Side-chain substitutions in a minibinder against a cyanobacterial phage protein

The target was a phage protein from Cyanophyceae, or possibly one domain of it.

Target sequence: MEKILKVIEDVITNPPIPHEPYKQSLKNWAMYCLRDRGFIVVYAQKADFAVEFKSGEKFYFKVSNTADDLDNKFNWIVWDGIAKKVSLIKQVVEAGN

Starting binder sequence: SKLKKLFKEIKELGEKVIKVLIEWAEEYEKSTDEDFRKKYKFLATLENKLWYAKFEIHSVLKSGDKKLEEEYYKKYAEKFEKIKKEFNEIVNN

Here is the predicted structure of the unmutated complex.
Amino acid sequence: MEKILKVIEDVITNPPIPHEPYKQSLKNWAMYCLRDRGFIVVYAQKADFAVEFKSGEKFYFKVSNTADDLDNKFNWIVWDGIAKKVSLIKQVVEAGN
Amino acid sequence: SKLKKLFKEIKELGEKVIKVLIEWAEEYEKSTDEDFRKKYKFLATLENKLWYAKFEIHSVLKSGDKKLEEEYYKKYAEKFEKIKKEFNEIVNN
């Protein structure tokens, strides 16, 4: 899990094309970049998209233009318009059996 | 211009591909049919190709550079026809 999320983070921070908000939505840009790297990216009902792996595991992503008040049940791709950078905020996995 | 017309066609096909991907998403989540899953994944690659082509062509159209317009029409016209054929083959089978 953490290794895979690190690869995803690397894609969005070193992307094949820069994110330019006036030219692309953050969602479509992120999906393109991840698919370009070879990830299986599918649409989801309760998130903006999901990344699927060979195991059948799915990780669910939402996009935001702010880091404020993000639901920690999801992985978030966040655009910081001041820094002009995209970042990944990882979901909080509850410790429990 | 020819490129402006191609841009519109690429945008329209891209929207159709996205519509299918959204419509099929629930079934893709629960399906174990490898042929269906391969079709979905291939449609996702078509979405990417159309999205990128749209992005590049839009930039060329905004530049107003007539030489670039001719160059990018040659670059994408045949690719678009291939993508259109591939899309139709997937959704009609």
């Amino acid at each position: 899990m953490e290794k895979i999320l690190k690869v995803i983070e690397d894609v969005i921070t070193n992307p094949p094309i820069p994110h330019e908000p006036y030219k692309q939505s953050l969602k479509n840009w992120a999906m393109y970049c991840l698919r370009d790297r070879g990830f299986i990216v599918v649409y989801a009902q309760k998130a903006d998209f999901a990344v699927e792996f060979k195991s059948g595991e799915k990780f669910y992503f939402k996009v935001s233009n702010t880091a404020d008040d993000l639901d920690n049940k999801f992985n978030w791709i966040v655009w910081d318009g001041i820094a002009k950078k995209v970042s990944l905020i990882k979901q909080v996995v509850e410790a429990g059996n | 211009s020819k490129l402006k017309k191609l841009f519109k066609e690429i945008k329209e096909l891209g929207e159709k591909v996205i519509k299918v991907l959204i419509e099929w998403a629930e079934e893709y989540e629960k399906s174990t049919d490898e042929d269906f899953r391969k079709k979905y994944k291939f449609l996702a690659t078509l979405e990417n190709k159309l999205w990128y082509a749209k992005f590049e062509i839009h930039s060329v159209l905004k530049s107003g550079d007539k030489k670039l317009e001719e160059e990018y029409y040659k670059k994408y016209a045949e690719k678009f026809e291939k993508i259109k054929k591939e899309f139709n083959e997937i959704v009609n089978n």

Nothing was measured experimentally; all structures and effects on binding were predicted by a model.

1. Y28H, in the binder's first helix, came out far behind the start in the prediction. Tyr28 had rested against target Val42 and Glu52 and hydrogen-bonded to the latter. The variant could not be placed reliably, perhaps because the smaller histidine ring lacked the reach to do both.

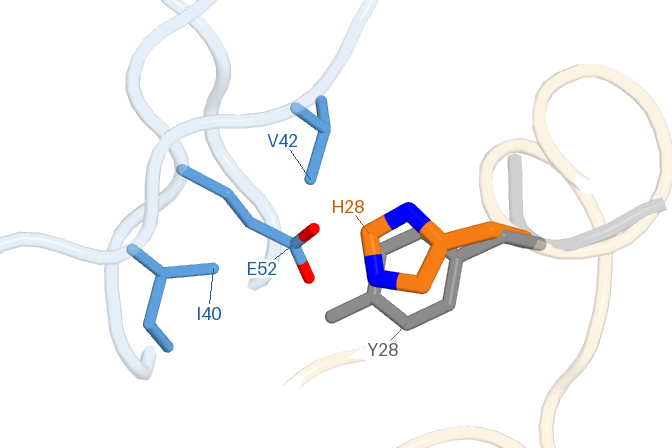
Y28H overlaid on the earlier pose, with the old side chain gray, the new one orange and target Ile40, Val42 and Glu52 blue. The close-ups each come from a single predicted structure, whose polar contacts are dashed; the text counts only contacts that most of the models share.

2. E29Y, at the next position, produced a large predicted loss. Glu29 had formed a salt bridge with target Lys58, which a neutral tyrosine could not reproduce. That may explain why no dependable binding mode emerged.

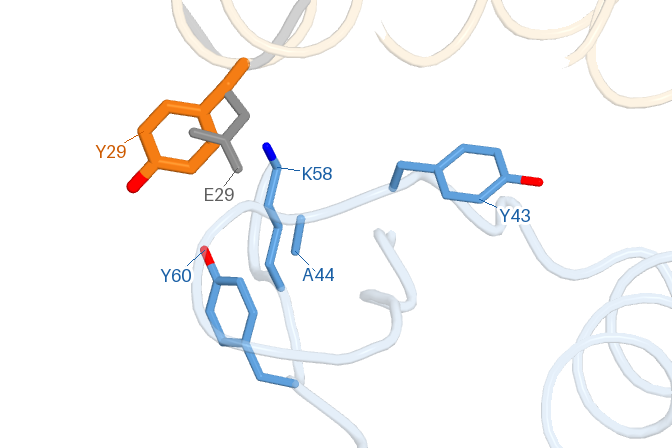
E29Y overlaid on the earlier pose, near target Tyr43, Lys58 and Tyr60.

3. With L21F/E29L, the modelled interface deteriorated sharply. The pair enlarged a first-helix leucine lying against target Tyr43 and again removed the charge facing target Lys58, leaving the binder's position uncertain. The lost charge may have been enough, so the phenylalanine could not be judged separately.

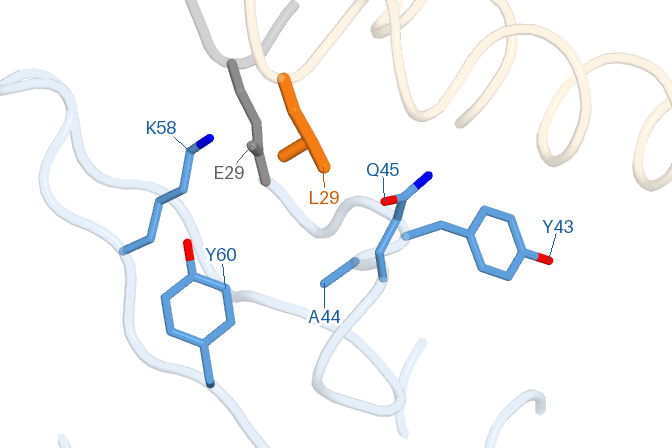
E29L beside target Tyr43, Gln45, Lys58 and Tyr60.

4. A25S outperformed the start in silico and became the best design so far. Serine kept alanine's contact with target Tyr43 and added a hydrogen bond to target Gln45. Its hydroxyl apparently reached a polar partner without crowding the first helix against the aromatic ring.

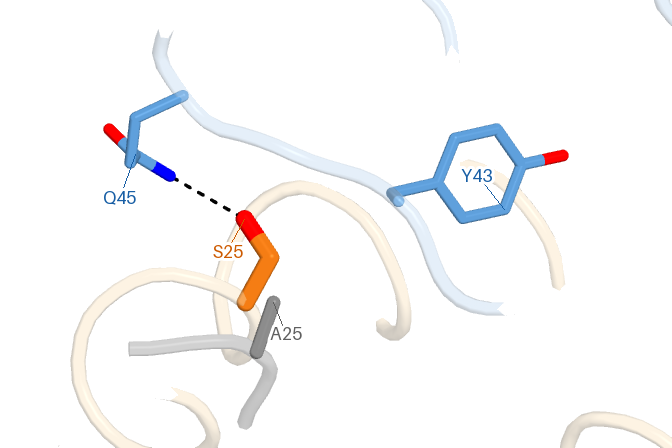
A25S with target Tyr43 and Gln45.

5. E18W's neighbours aside, E18 was introduced by I18E/F55W, which gave a large predicted gain and was carried forward. In the first helix, Ile18 had only grazed target Asn28 and Tyr43, whereas Glu18 lay against Tyr43 and formed a salt bridge with target Lys27. In the second, Trp55 kept phenylalanine's contact with target Ile17 and extended to Pro18 and Lys23. The charge pairing, the broader ring or both could have been responsible.

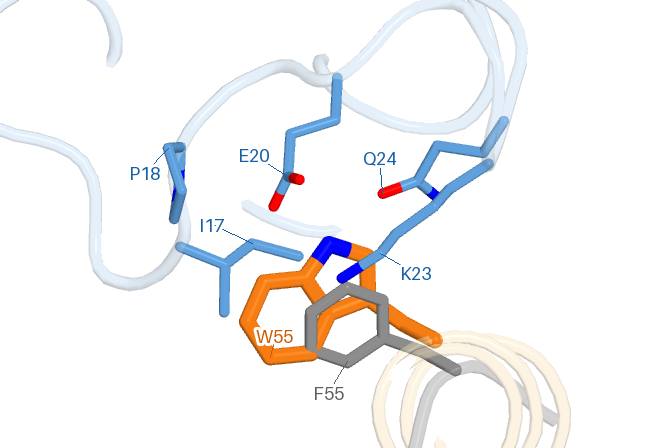
F55W among target Ile17, Pro18, Lys23 and Gln24.

6. R37A/E47D/N48D fell far behind the best design so far in the prediction. In the second helix, Arg37 had paired with target Glu52, Glu47 had engaged target Arg35 and Tyr43, and Asn48 had hydrogen-bonded to Arg35 and the backbone of target Tyr32. No reliable complex remained. Acidic groups near Arg35 did not suffice, suggesting that reach and hydrogen-bond donation mattered, although no substitution was isolated.

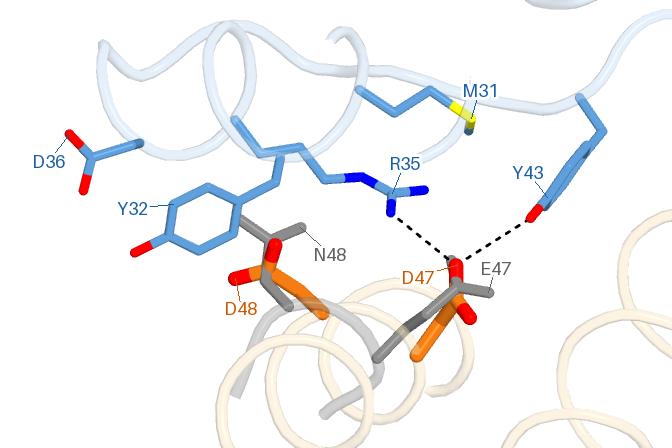
E47D/N48D near target Tyr32, Arg35, Asp36 and Tyr43.

7. K41R/W51L/Y52K improved the modelled interface, and all three second-helix substitutions were kept. Arg41 stayed against target Ile40. Leu51 retained target Asn28 but gave up Met31 and Tyr32, while Lys52 retained target Tyr32 but gave up Ile17. Binder Trp55 meanwhile gained hydrogen bonding with target Lys23 and contact with Gln24. Removing bulky neighbours may have let it settle more closely, though the individual contributions remained unresolved.

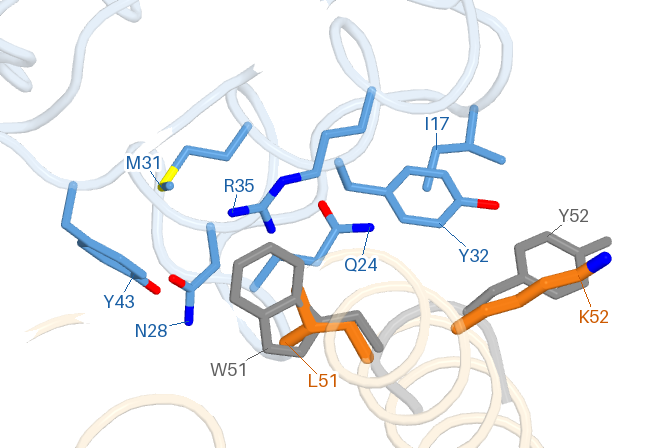
W51L/Y52K with target Ile17, Asn28, Met31 and Tyr32.

8. A44E/N48E/H58Y underperformed severely in silico, yielding no trustworthy placement. Binder Ala44 had only brushed target Arg35, Asn48 had bonded to Arg35 and the Tyr32 backbone, and His58 had lain against target Tyr22 and Lys23. Like aspartate, glutamate at position 48 lacked the amide's hydrogen-bond donor, a plausible but unproven cause.

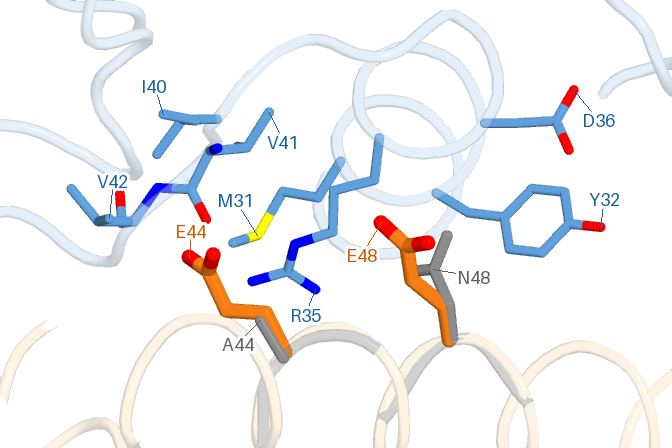
A44E/N48E overlaid on the earlier pose, near target Tyr32, Arg35, Asp36 and Ile40.

9. H58F left the prediction essentially unchanged and was not retained. Phenylalanine covered target Tyr22 and Lys23 as histidine had, although binder Ser59 lost its hydrogen bond to Tyr22 and binder Lys62 lost contact with that ring. Either aromatic side chain seemed acceptable at this point in the second helix.

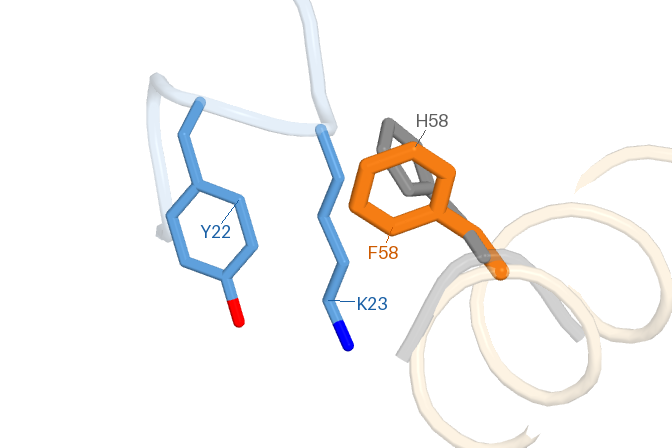
H58F beside target Tyr22 and Lys23.

10. A large predicted loss followed Y28K/W55T. Tyr28 had contacted target Val42 and Glu52, while Trp55 had spread across target Ile17, Lys23, Gln24, Asn28, Trp29 and Tyr32. The variant had no well-defined bound position. Threonine was probably too small to fill that site, but replacing Tyr28 alone had already been costly.

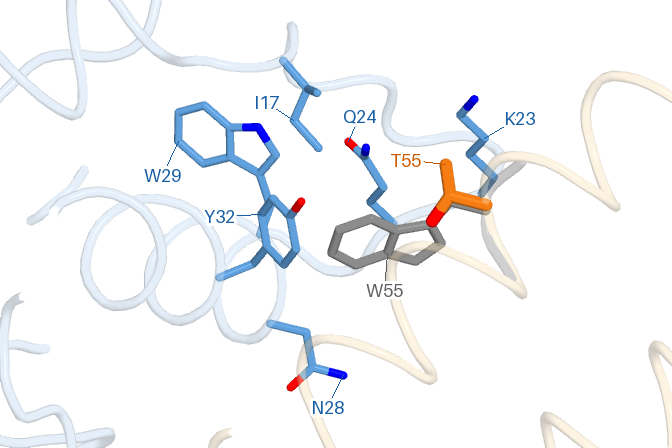
W55T overlaid on the earlier pose, among target Ile17, Lys23, Trp29 and Tyr32.

11. R37H/K62R drew level with the best design so far in silico and was set aside. His37 lost the salt bridge to target Glu52, while Arg62 lay against target Tyr22 as lysine had. The bridge therefore appeared dispensable, unless Arg62 compensated for it.

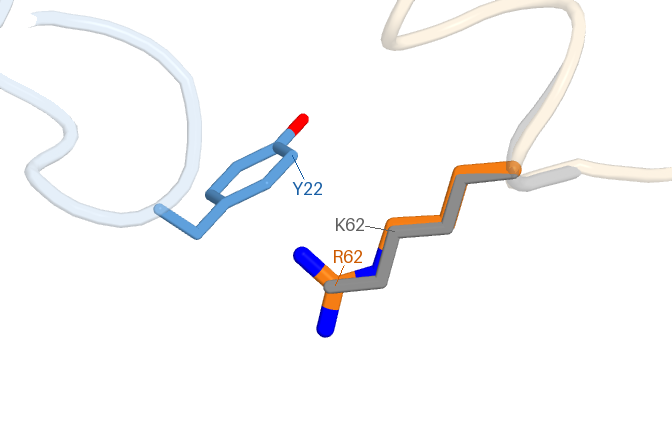
K62R next to target Tyr22.

12. S59L, in the second helix, came out behind in the prediction. Serine had hydrogen-bonded to target Tyr22 and Lys23, whereas leucine merely touched Lys23, and the backbone of binder Trp55 also lost its bond to that lysine. The site seemed to suit a small hydroxyl better than added hydrophobic bulk.

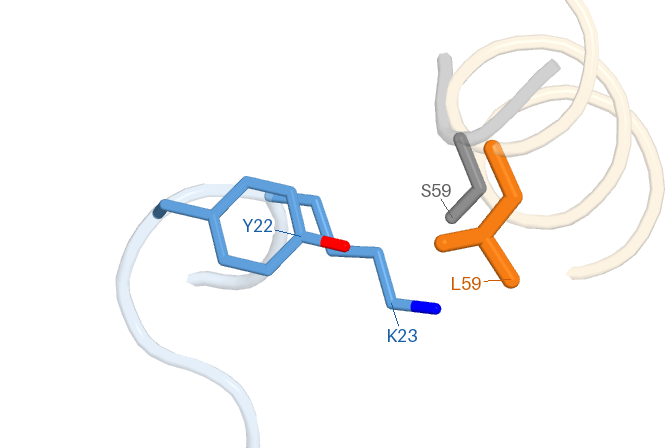
S59L with target Tyr22 and Lys23.

13. Under Y28A/L51P, the modelled interface deteriorated greatly, and no convincing complex formed. Alanine removed the ring and hydroxyl that had met target Val42 and Glu52. Proline replaced a leucine touching target Asn28 and, lacking a backbone amide hydrogen, may also have distorted the second helix.

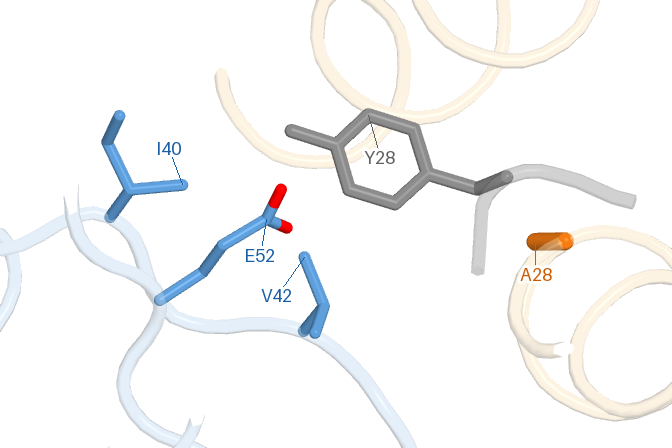
Y28A near target Ile40, Val42 and Glu52.

14. Y40E/A44G/K52L brought neither gain nor loss in the prediction and was not adopted. Glu40 still touched target Val42 but lost tyrosine's hydrogen bond to the target Tyr43 backbone. Gly44 remained marginal to target Arg35, and Leu52 preserved the contact with target Tyr32. These second-helix positions seemed tolerant, although a new bond from binder Glu29 to the target Gln45 backbone may have offset a cost.

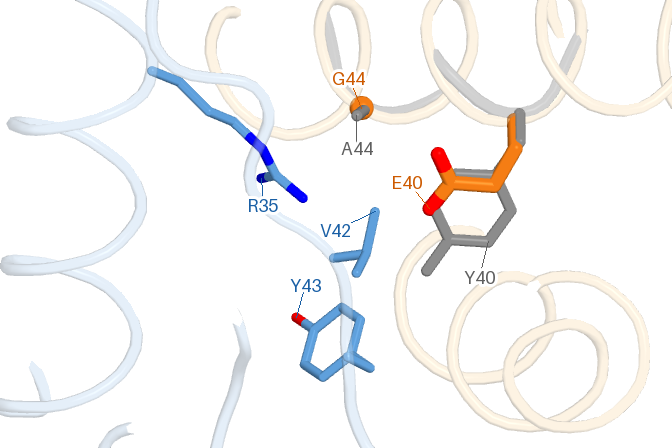
Y40E/A44G beside target Arg35, Val42 and Tyr43.

15. K62A made no appreciable difference in silico, so lysine stayed. Alanine gave up the contact with target Tyr22 and found no stable replacement, suggesting that this outlying interaction contributed little.

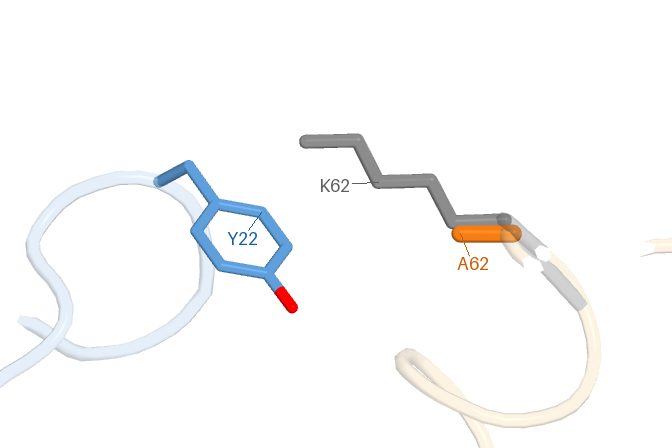
K62A and target Tyr22.

16. E18W/S25E/Y28F came out far behind in the prediction, with its placement unresolved. These first-helix substitutions removed the acid paired with target Lys27, enlarged the serine bonded to target Gln45, and deleted the hydroxyl directed at target Glu52. Any of them could have contributed.

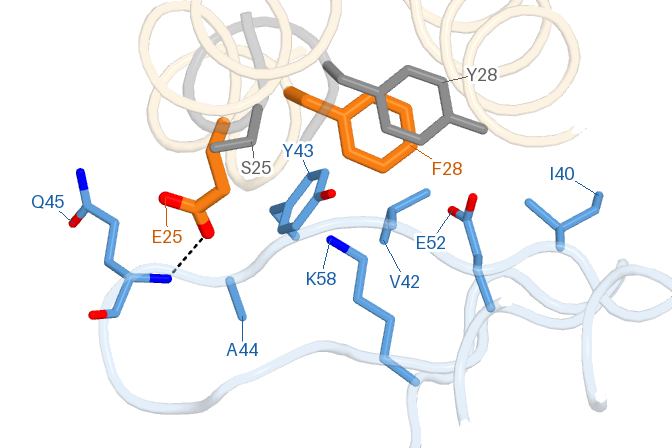
S25E/Y28F among target Val42, Tyr43, Gln45 and Glu52.

17. R37N/A44W underperformed the best design so far in silico. Trp44 made fuller contact with target Arg35, and binder Glu29 regained its salt bridge to target Lys58, but Asn37 no longer engaged target Glu52. Binder Glu18, Ser25 and Tyr28 also lost their hydrogen bonds to target Tyr43, Gln45 and Glu52, respectively. Since losing Arg37 had been tolerated in trial 11, the bulky tryptophan may have shifted the binder.

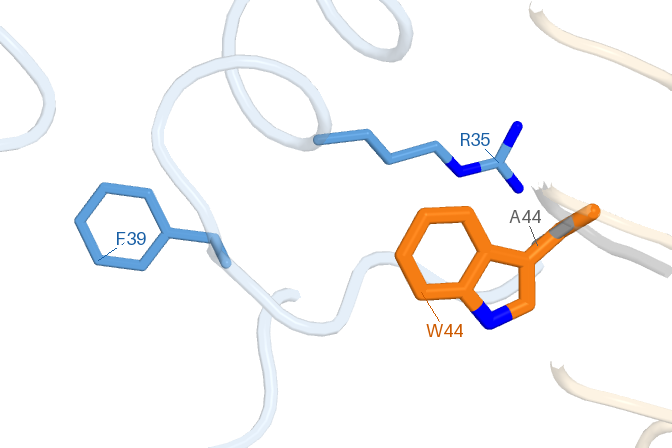
A44W near target Arg35 and Phe39.

The best design overall came from trial 7. It carried I18E/A25S/K41R/W51L/Y52K/F55W, had a confidently modelled interface and stood far ahead of the start in the prediction.

Final binder sequence: SKLKKLFKEIKELGEKVEKVLIEWSEEYEKSTDEDFRKKYRFLATLENKLLKAKWEIHSVLKSGDKKLEEEYYKKYAEKFEKIKKEFNEIVNN

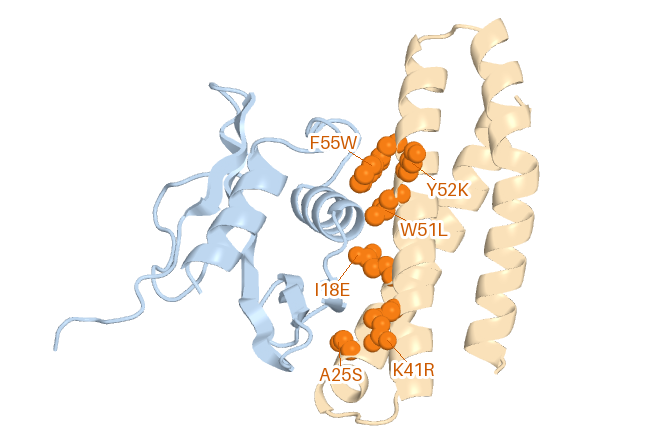
The final complex, with the target pale blue, the binder pale orange and side chains differing from the start shown as orange spheres.

On the binder's first helix, the predictions favored packing around target Tyr43, supplied partly by Leu21 and Ile22, together with well-placed polar groups. These were a glutamate at 18 facing target Lys27, a small hydroxyl at 25 facing target Gln45, and a tyrosine at 28 spanning target Val42 and Glu52. Glutamate at 29 was also preferred in the starting design, although its salt bridge was absent from the final interface.

On the second helix, they favored Glu47 and the amide of Asn48 near target Arg35, a tryptophan at 55 with leaner neighbours at 51 and 52, and a serine at 59 bonding to target Tyr22 and Lys23. Of these, only the serine was tested alone. Binder positions 37, 40, 58 and 62 appeared more permissive. The predictions argued against replacing Tyr28 or making position 59 bulky and hydrophobic and, less directly, against an acid at 48, a large residue at 44, a small one at 55 or a proline within the helix.